The target is a bacterial protein containing a transcriptional coactivator p15 (PC4) C-terminal domain, and its sequence here may cover just one domain: MSYIKPKMVTSPKSSLSKIVKVHRDEGAGEWSLAELEWDNYIRLGVRWNGDSNNPIGNPQSRGISTWFILPDEIAEAVKEKLKL

The starting design is a 67-residue minibinder: DFDDFFRELERLEPELPPELRRPWRPLVRQARRDFADALARGDDFSLPSFFRIFRSIFRILREPRSD

Predicted complex (target, then binder):
Amino acid sequence: MSYIKPKMVTSPKSSLSKIVKVHRDEGAGEWSLAELEWDNYIRLGVRWNGDSNNPIGNPQSRGISTWFILPDEIAEAVKEKLKL
Amino acid sequence: DFDDFFRELERLEPELPPELRRPWRPLVRQARRDFADALARGDDFSLPSFFRIFRSIFRILREPRSD
Repeated sequence: MSYIKPKMVTSPKSSLSKIVKVHRDEGAGEWSLAELEWDNYIRLGVRWNGDSNNPIGNPQSRGISTWFILPDEIAEAVKEKLKL
Repeated sequence: DFDDFFRELERLEPELPPELRRPWRPLVRQARRDFADALARGDDFSLPSFFRIFRSIFRILREPRSD
């Protein structure tokens, strides 16, 4: 089953300068969690990985895979619960 | 319907630990606005994928404090 690996989700270049670390990649049809250098800050991003029917996953920007950035308070709570 | 999705997400506030409840509704409303703006620009979002993502995040947040 194919999907876009989170390490390959590098758009948009105007905001995303670096994927710092992929904390979770649950595989095809599941979700991913990554620490990103986004708008010059370290942020936590999430996305649905996609599957054979929808290989680009979500979210997308102009048909290119991208990330949904968690608000910082939610991101910190998530990191605490997962001991990141 | 994404409006229903975001309303249901707001309704989950009481299930969160007390320290997360106050910021939850404003954060959901911010996410809703950003989503609507992205749709207006032609970005593509999938409701089932958002359910999967936020269900997983919410389960993480519901866990008691680790101490």

The site on the target includes strand residues Trp31, Val46, Arg47 and Trp48, a helix running through Glu73, Ile74, Ala77, Val78, Lys81 and Leu82, and loops carrying Asn58 to Arg62, Phe68 and Pro71. The binder meets it with its second and third helices and nearby loops. The structures are modeled, so every effect on binding is a prediction, never a measurement. All swaps are in the binder, and each variant is made from and compared with the reference, the best design so far.

Problem. Binder Leu27, in helix 2, rests against the target's Pro71 and Ile74. What follows from swapping Leu27 to Arg?

Solution. The swap is predicted to diminish binding, and the model cannot place the variant with confidence. Pro71 and Ile74 offer a nonpolar surface, which probably suits leucine better than a charged group that needs water or a polar partner. Leu27 stays.

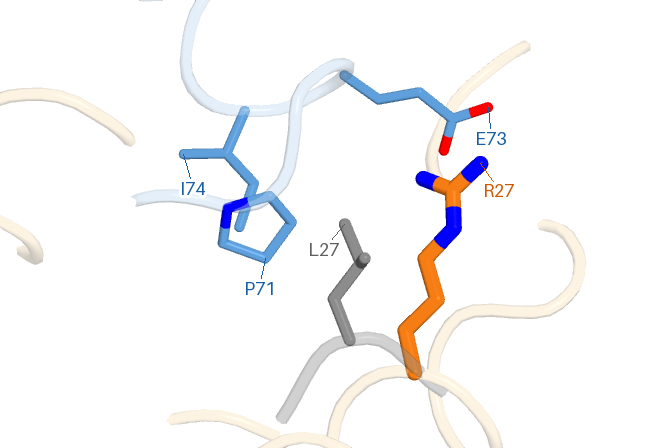
Leu27 to Arg, laid onto the reference's pose near target Pro71, Glu73 and Ile74, with the old side chain gray, the new one orange and target residues blue. In every panel, a dashed line is a polar contact in that particular model; the text goes by what most predictions agree on, which may be fewer bonds.

Problem. In the binder's loops, Asp43 grazes target Gln60, Ser61 and Arg62, Ser46 makes a backbone hydrogen bond to target Asn58, and Pro64 brushes target Lys81. Ser49, in helix 3, lies against target Trp48. What if we combine Asp43 to Thr, Ser46 to Met, Ser49 to Thr and Pro64 to Met?

Solution. The predicted effect is strongly negative, and no reliable pose emerges. Losing short polar side chains beside the target's loop could matter, but this variant cannot single out a cause. It is dropped.

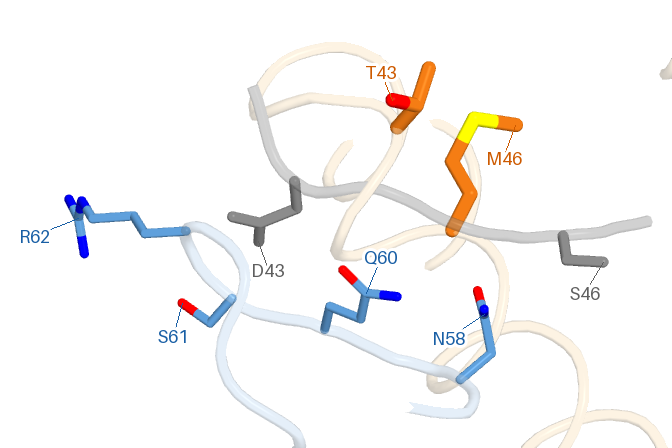
Ser46 to Met and Asp43 to Thr, laid onto the reference's pose beside target Asn58, Gln60, Ser61 and Arg62.

Problem. What does Ser49 to Thr do alone, at the binder's contact with target Trp48?

Solution. It is predicted to diminish binding, so the reference is unchanged. Thr49 touches target Asn58 as well as Trp48, while binder Ile60 loses touch with target Lys81. Threonine branches right next to the backbone, which may be awkward in a helix pressed against a large ring.

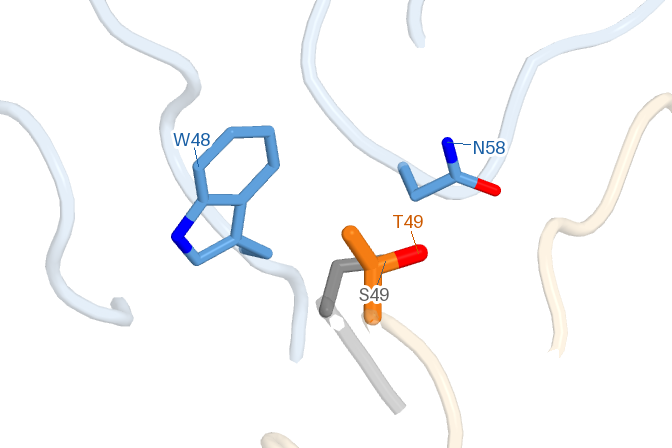
Ser49 to Thr, with target Trp48 and Asn58.

Problem. Take the same serine against target Trp48 and remove its hydroxyl. How does Ser49 to Ala fare?

Solution. The predicted effect is positive, and this variant becomes the reference. Ala49 touches target Trp48 and Asn58, just as threonine does, so the added contact cannot be the whole explanation. More likely, alanine helps because it is small, favors a helix and presents a plain methyl group to the ring.

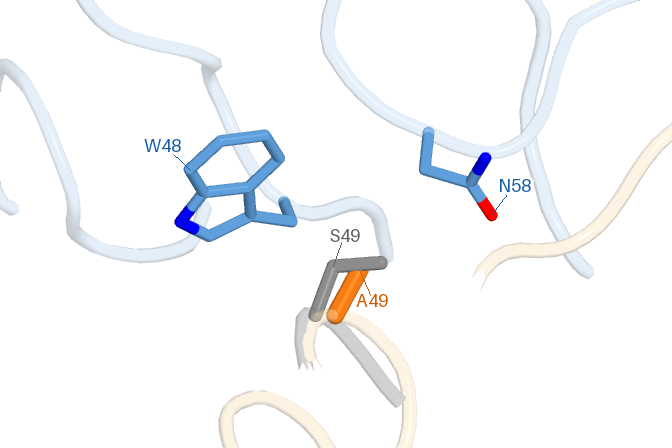
Ser49 to Ala, with target Trp48 and Asn58.

Problem. Binder Phe54, in helix 3, leans on target Phe68. What should we expect from Phe54 to Lys?

Solution. Predicted binding diminishes sharply, with no dependable pose. Lysine presumably takes away the contact between aromatic residues and brings a charge into nonpolar surroundings. We keep Phe54.

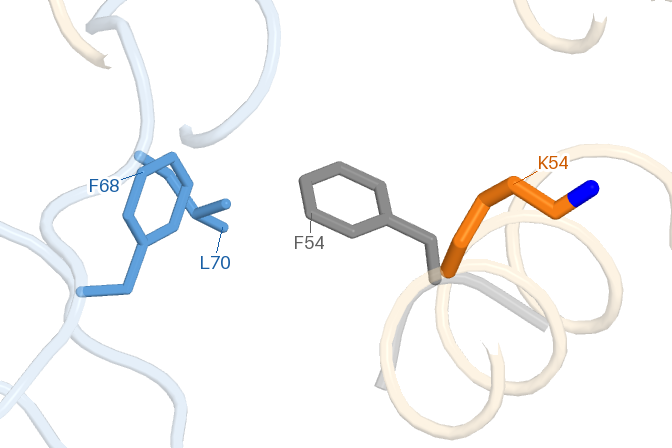
Phe54 to Lys, with target Phe68 and Leu70.

Problem. Binder Leu9 sits in helix 1 and has no lasting contact with the target. Does Leu9 to Gln matter?

Solution. The swap is predicted to boost binding and is carried forward. Gln9 has no lasting contact either, but the contacts of helix 2 change. Binder Pro23 now meets target Glu73 and Ile74, and binder Pro26 meets target Pro71. Binder Leu27, Ala31 and Phe35 lose target Glu73, Pro71 and Phe68, respectively. The effect seems indirect, and the contacts do not reveal its cause.

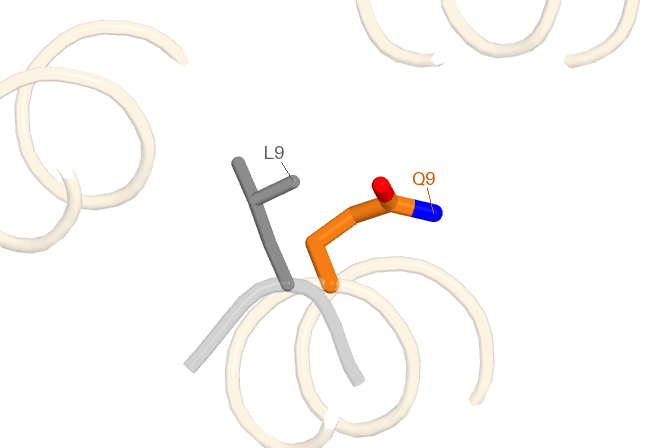
Leu9 to Gln, with no target residue near enough to be drawn.

Problem. Binder Ala49 nestles against target Trp48 and Asn58. What happens with the more hydrophobic side chain of Ala49 to Val?

Solution. The predicted effect is strongly negative, and the variant's placement is uncertain. Valine has the same branched shape as threonine, and both fare worse than the smaller residues they replace. Size and shape appear to matter more here than hydrophobicity. Ala49 remains.

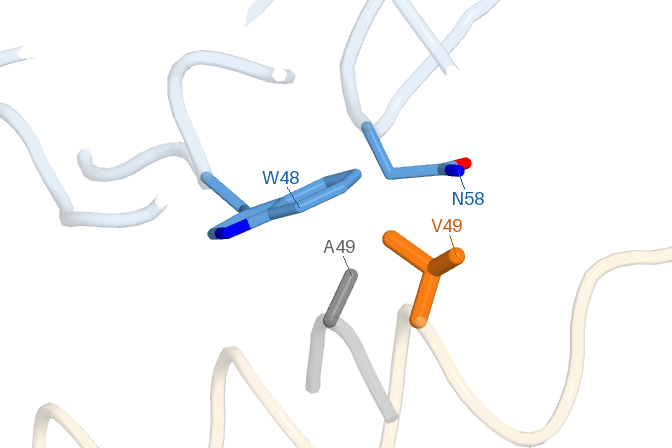
Ala49 to Val, with target Trp48 and Asn58.

Problem. Binder Ala31, in helix 2, touches target Phe68. How does an aromatic neighbor do, with Ala31 to Tyr?

Solution. It is predicted to diminish binding greatly and is set aside. Tyr31 still touches target Phe68, and binder Arg22 gains a salt bridge to target Glu73. However, binder Pro26 leaves target Pro71, and binder Asp43 loses its hydrogen bond to target Ser61. The ring probably needs more room than is available and disturbs the seating of helix 2.

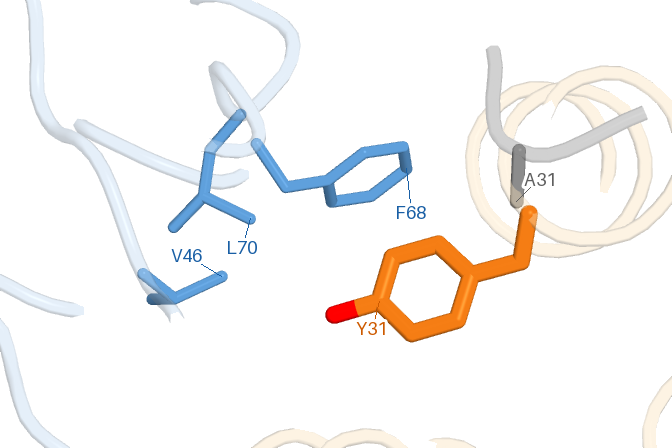
Ala31 to Tyr, with target Val46, Phe68 and Leu70.

Problem. Binder Ser56, in helix 3, lies against target Trp31 and hydrogen bonds to it. What comes of Ser56 to Gly?

Solution. Predicted binding is essentially unchanged, and the reference keeps serine. Gly56 only grazes target Trp31, but binder Ile57 now reaches that residue. Either the hydrogen bond is worth little or the neighbor makes up for its loss.

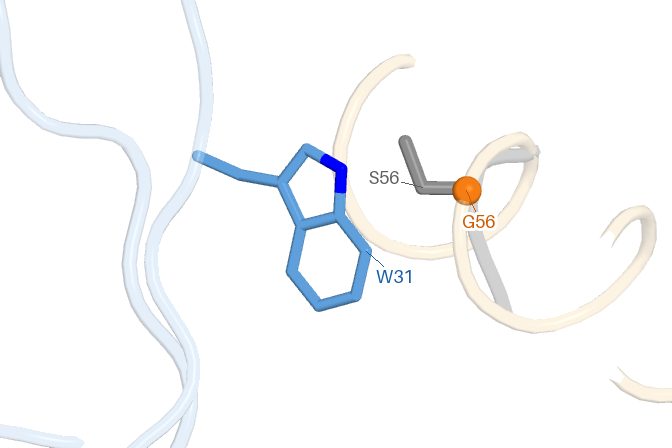
Ser56 to Gly, with target Trp31.

Problem. Binder Ile60, late in helix 3, fits among target Trp31, Lys81 and Leu82. What is the effect of Ile60 to Glu?

Solution. The predicted effect is heavily negative, with no trustworthy pose, and Ile60 stays. Glutamate could in principle pair with the target's lysine, but it would also have to sit beside tryptophan and leucine. Burying its charge there likely costs more than a salt bridge could repay.

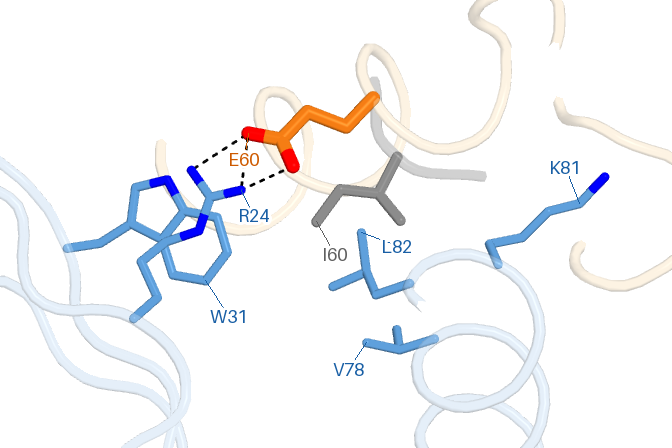
Ile60 to Glu, with target Arg24, Trp31, Val78, Lys81 and Leu82.

Problem. Binder Arg41, in helix 2, brushes target Ser61, and loop residue Asp44 hydrogen bonds to target Asn58 and touches Gln60. In helix 3, Arg52 bonds to the target's Gly29 backbone, forms a salt bridge with its Glu30 and lies on its Trp48, while Ser56 bonds to its Trp31. What about Arg41 to Gln, Asp44 to Tyr, Arg52 to Gly and Ser56 to Phe together?

Solution. This variant is predicted to diminish binding severely and is discarded. The pose shifts. Gln41 has no steady partner, Tyr44 keeps only target Gln60, and Gly52 merely skims target Trp31. Phe56 spreads over target Trp31, Ser32, Leu33 and Val46. The lost polar links and the added bulk are both plausible causes, and we cannot separate them.

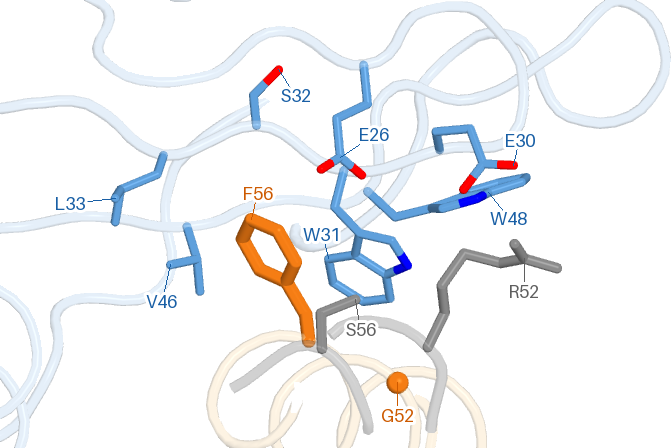
Ser56 to Phe and Arg52 to Gly, with target residues including Glu30, Trp31, Leu33, Val46 and Trp48.

Problem. Binder Ser46 bonds through its backbone to target Asn58, and Arg52 holds target Gly29, Glu30 and Trp48. Binder Ile53 lies on target Val46, Arg47 and Trp48, and Ile60 on target Trp31, Lys81 and Leu82. How does the design respond to Ser46 to Met, Arg52 to Ser, Ile53 to Arg and Ile60 to Tyr?

Solution. The predicted effect is again strongly negative, and the model settles on no convincing pose. The swaps remove a salt bridge, put a positive charge near target Arg47 and enlarge side chains at the interface. Any of these could contribute, and none is kept.

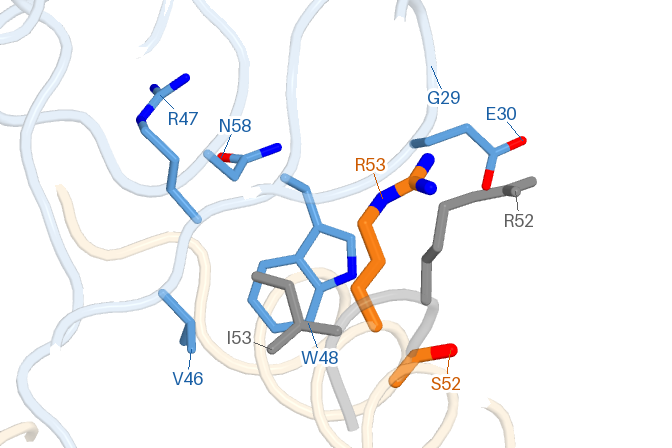
Ile53 to Arg and Arg52 to Ser, with target Gly29, Glu30, Val46, Arg47, Trp48 and Asn58.

Problem. Return to the binder's contact with target Trp31, Lys81 and Leu82. What does Ile60 to Phe do?

Solution. Predicted binding falls steeply, so isoleucine is retained. Phe60 keeps those partners and adds target Arg24, but farther away binder Pro26, Ala31 and Ser46 lose their packing on target Pro71, Phe68 and Asn58, respectively. The larger ring may lever the binder out of position. Taken with glutamate, this suggests the site needs both nonpolar character and the right size.

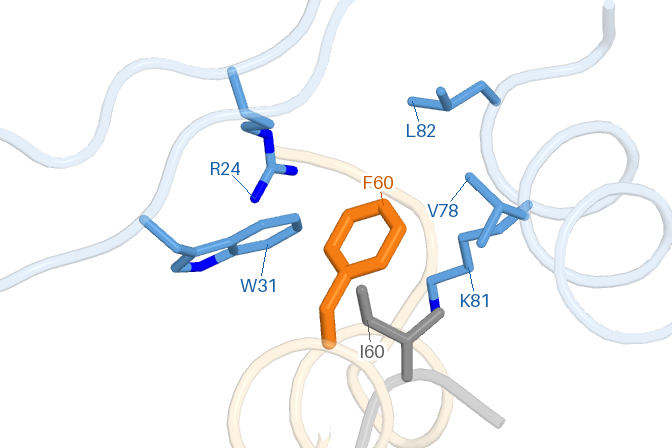
Ile60 to Phe, with target Arg24, Trp31, Val78, Lys81 and Leu82.

Problem. Binder Leu27 now touches target Phe68 and Ile74, and Leu61, in helix 3, covers target Ile74, Ala77 and Val78. In the binder's tail, Glu63 makes a backbone hydrogen bond to target Lys81, which Arg65 grazes. What results from Leu27 to Pro, Leu61 to Ile, Glu63 to His and Arg65 to Pro?

Solution. Together they are predicted to diminish binding markedly, leaving the pose unresolved. Proline lacks the backbone NH that a helix uses, so Pro27 is a natural suspect, though it is not tested alone. The reference stands.

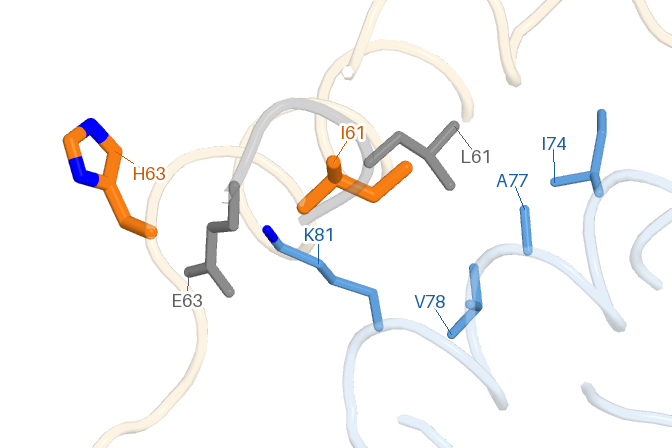
Leu61 to Ile and Glu63 to His, with target Ile74, Ala77, Val78 and Lys81.

Problem. Binder Pro26, in helix 2, sits against target Pro71. What do we get from Pro26 to Ala?

Solution. The predicted effect is positive, giving us a new reference. Ala26 touches the same target proline, so the contacts do not explain the gain. Alanine restores a backbone NH and may let the helix form more regularly while keeping a small nonpolar contact.

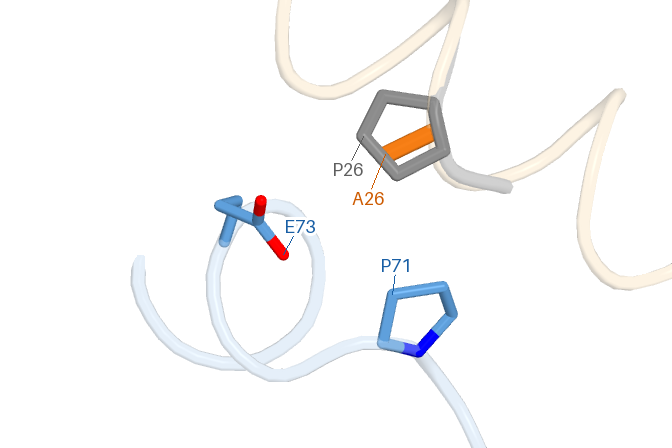
Pro26 to Ala, with target Pro71 and Glu73.

Problem. Binder Leu20, in helix 2, skims target Ala77 and Lys81, and Phe54 rests on target Phe68. Binder Ile60 meets target Trp31, Lys81 and Leu82, while Leu61 meets target Ile74 and Ala77. What follows from Leu20 to Phe, Phe54 to Leu, Ile60 to Thr and Leu61 to Glu?

Solution. The variant is predicted to diminish binding greatly and is not adopted. In a shifted pose, Phe20 settles on target Ala77 and Lys81, but Leu54 only brushes target Leu70, and Thr60 and Glu61 make no lasting contact. Turning this end of helix 3 polar probably releases it from the target's helix, although no single swap can be blamed.

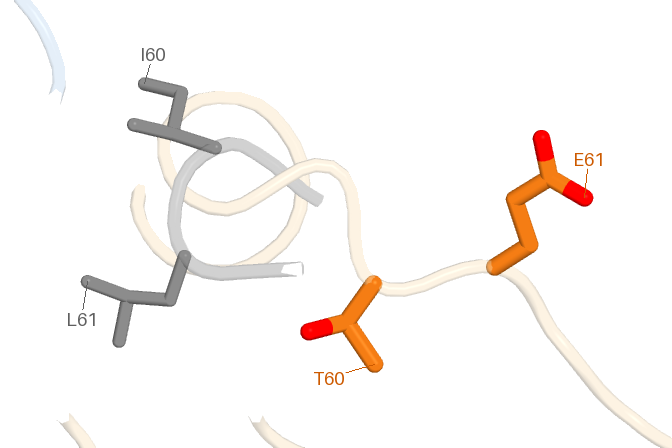
Ile60 to Thr and Leu61 to Glu, with the reference binder laid onto the variant's pose and no target residue near enough to be drawn.

Problem. Binder Phe50, early in helix 3, contacts target Pro59 and Phe68. How does Phe50 to Asp fare?

Solution. The predicted effect is sharply negative, and Phe50 is kept. Asp50 just grazes target Asn58, while binder Ala26 loses target Pro71 and binder Gln30 loses target Phe68 and Pro71. A short, charged side chain cannot cover the surface the ring does, and its arrival seems to unsettle helix 2 as well.

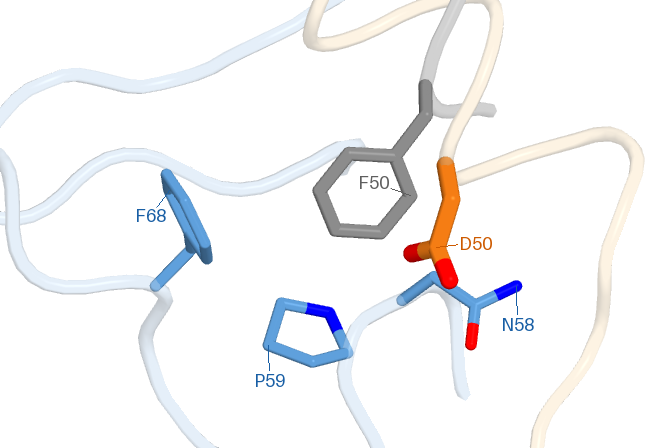
Phe50 to Asp, with target Asn58, Pro59 and Phe68.

Problem. In helix 2, binder Gln30 touches target Phe68 and Pro71, and Asp34 touches target Phe68. In the tail, Glu63 now has no steady contact, and Arg65 brushes target Lys81. What happens with Gln30 to Ala, Asp34 to His, Glu63 to Leu and Arg65 to Ser?

Solution. The combination is predicted to boost binding and becomes the reference. Ala30 keeps both partners, and His34 reaches target Pro59 as well as Phe68. Leu63 lies against target Lys81 and bonds to it through the backbone, and Ser65 also hydrogen bonds to that lysine. Binder Ile60 gains target Val78, while Phe50 loses target Pro59. Less charge beside target Phe68 and a better hold on Lys81 could both help, but the credit belongs to the group.

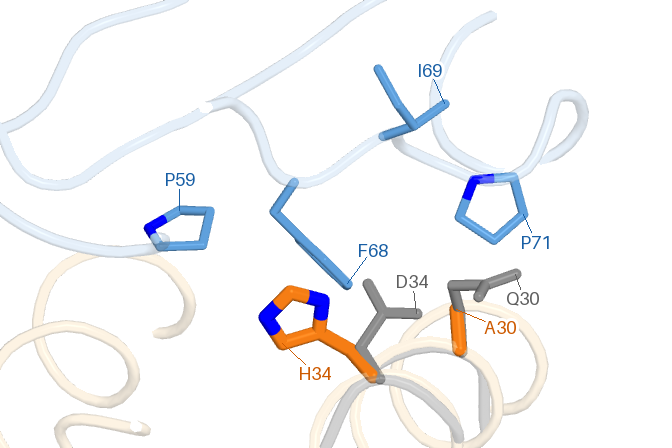
Gln30 to Ala and Asp34 to His, with target Pro59, Phe68, Ile69 and Pro71.

That variant is the best overall, with a confidently modeled interface and predicted binding far better than the start's. It carries Leu9 to Gln, Pro26 to Ala, Gln30 to Ala, Asp34 to His, Ser49 to Ala, Glu63 to Leu and Arg65 to Ser.

Its sequence is: DFDDFFREQERLEPELPPELRRPWRALVRAARRHFADALARGDDFSLPAFFRIFRSIFRILRLPSSD

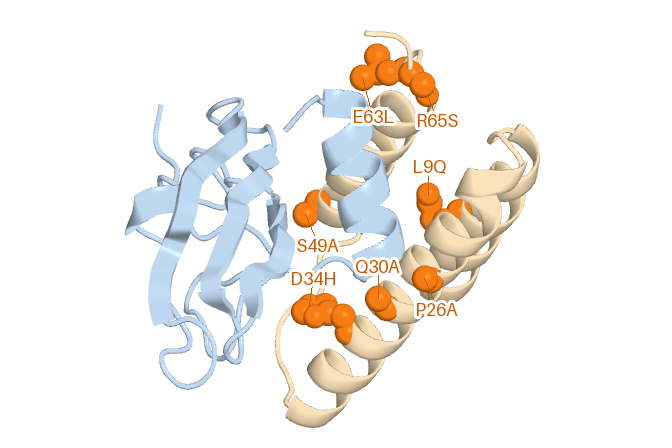
The whole final complex, with the target pale blue, the binder pale orange and side chains that differ from the start as orange spheres.

What does this target want from a binder? The predictions favor nonpolar cover for the target's Phe68 and its surroundings, from Leu27, Phe50 and Phe54, with small side chains at binder positions 26 and 31. They favor alanine at binder position 49, against target Trp48, and a medium-sized aliphatic residue such as Ile60 between target Trp31 and the target's helix. Binder Ile53 and Leu61 extend this packing, though neither is tested alone.

Polar links complete the modeled interface: binder Arg52 to target Gly29 and Glu30, binder Asp43 and Asp44 to the target's loop from Asn58 to Arg62, and the binder's tail to target Lys81. Their individual worth is unknown, while binder Ser56 appears dispensable. The predictions argue against charge at binder positions 27, 50, 54 and 60, branched side chains at 49, and aromatic bulk at 31 or 60.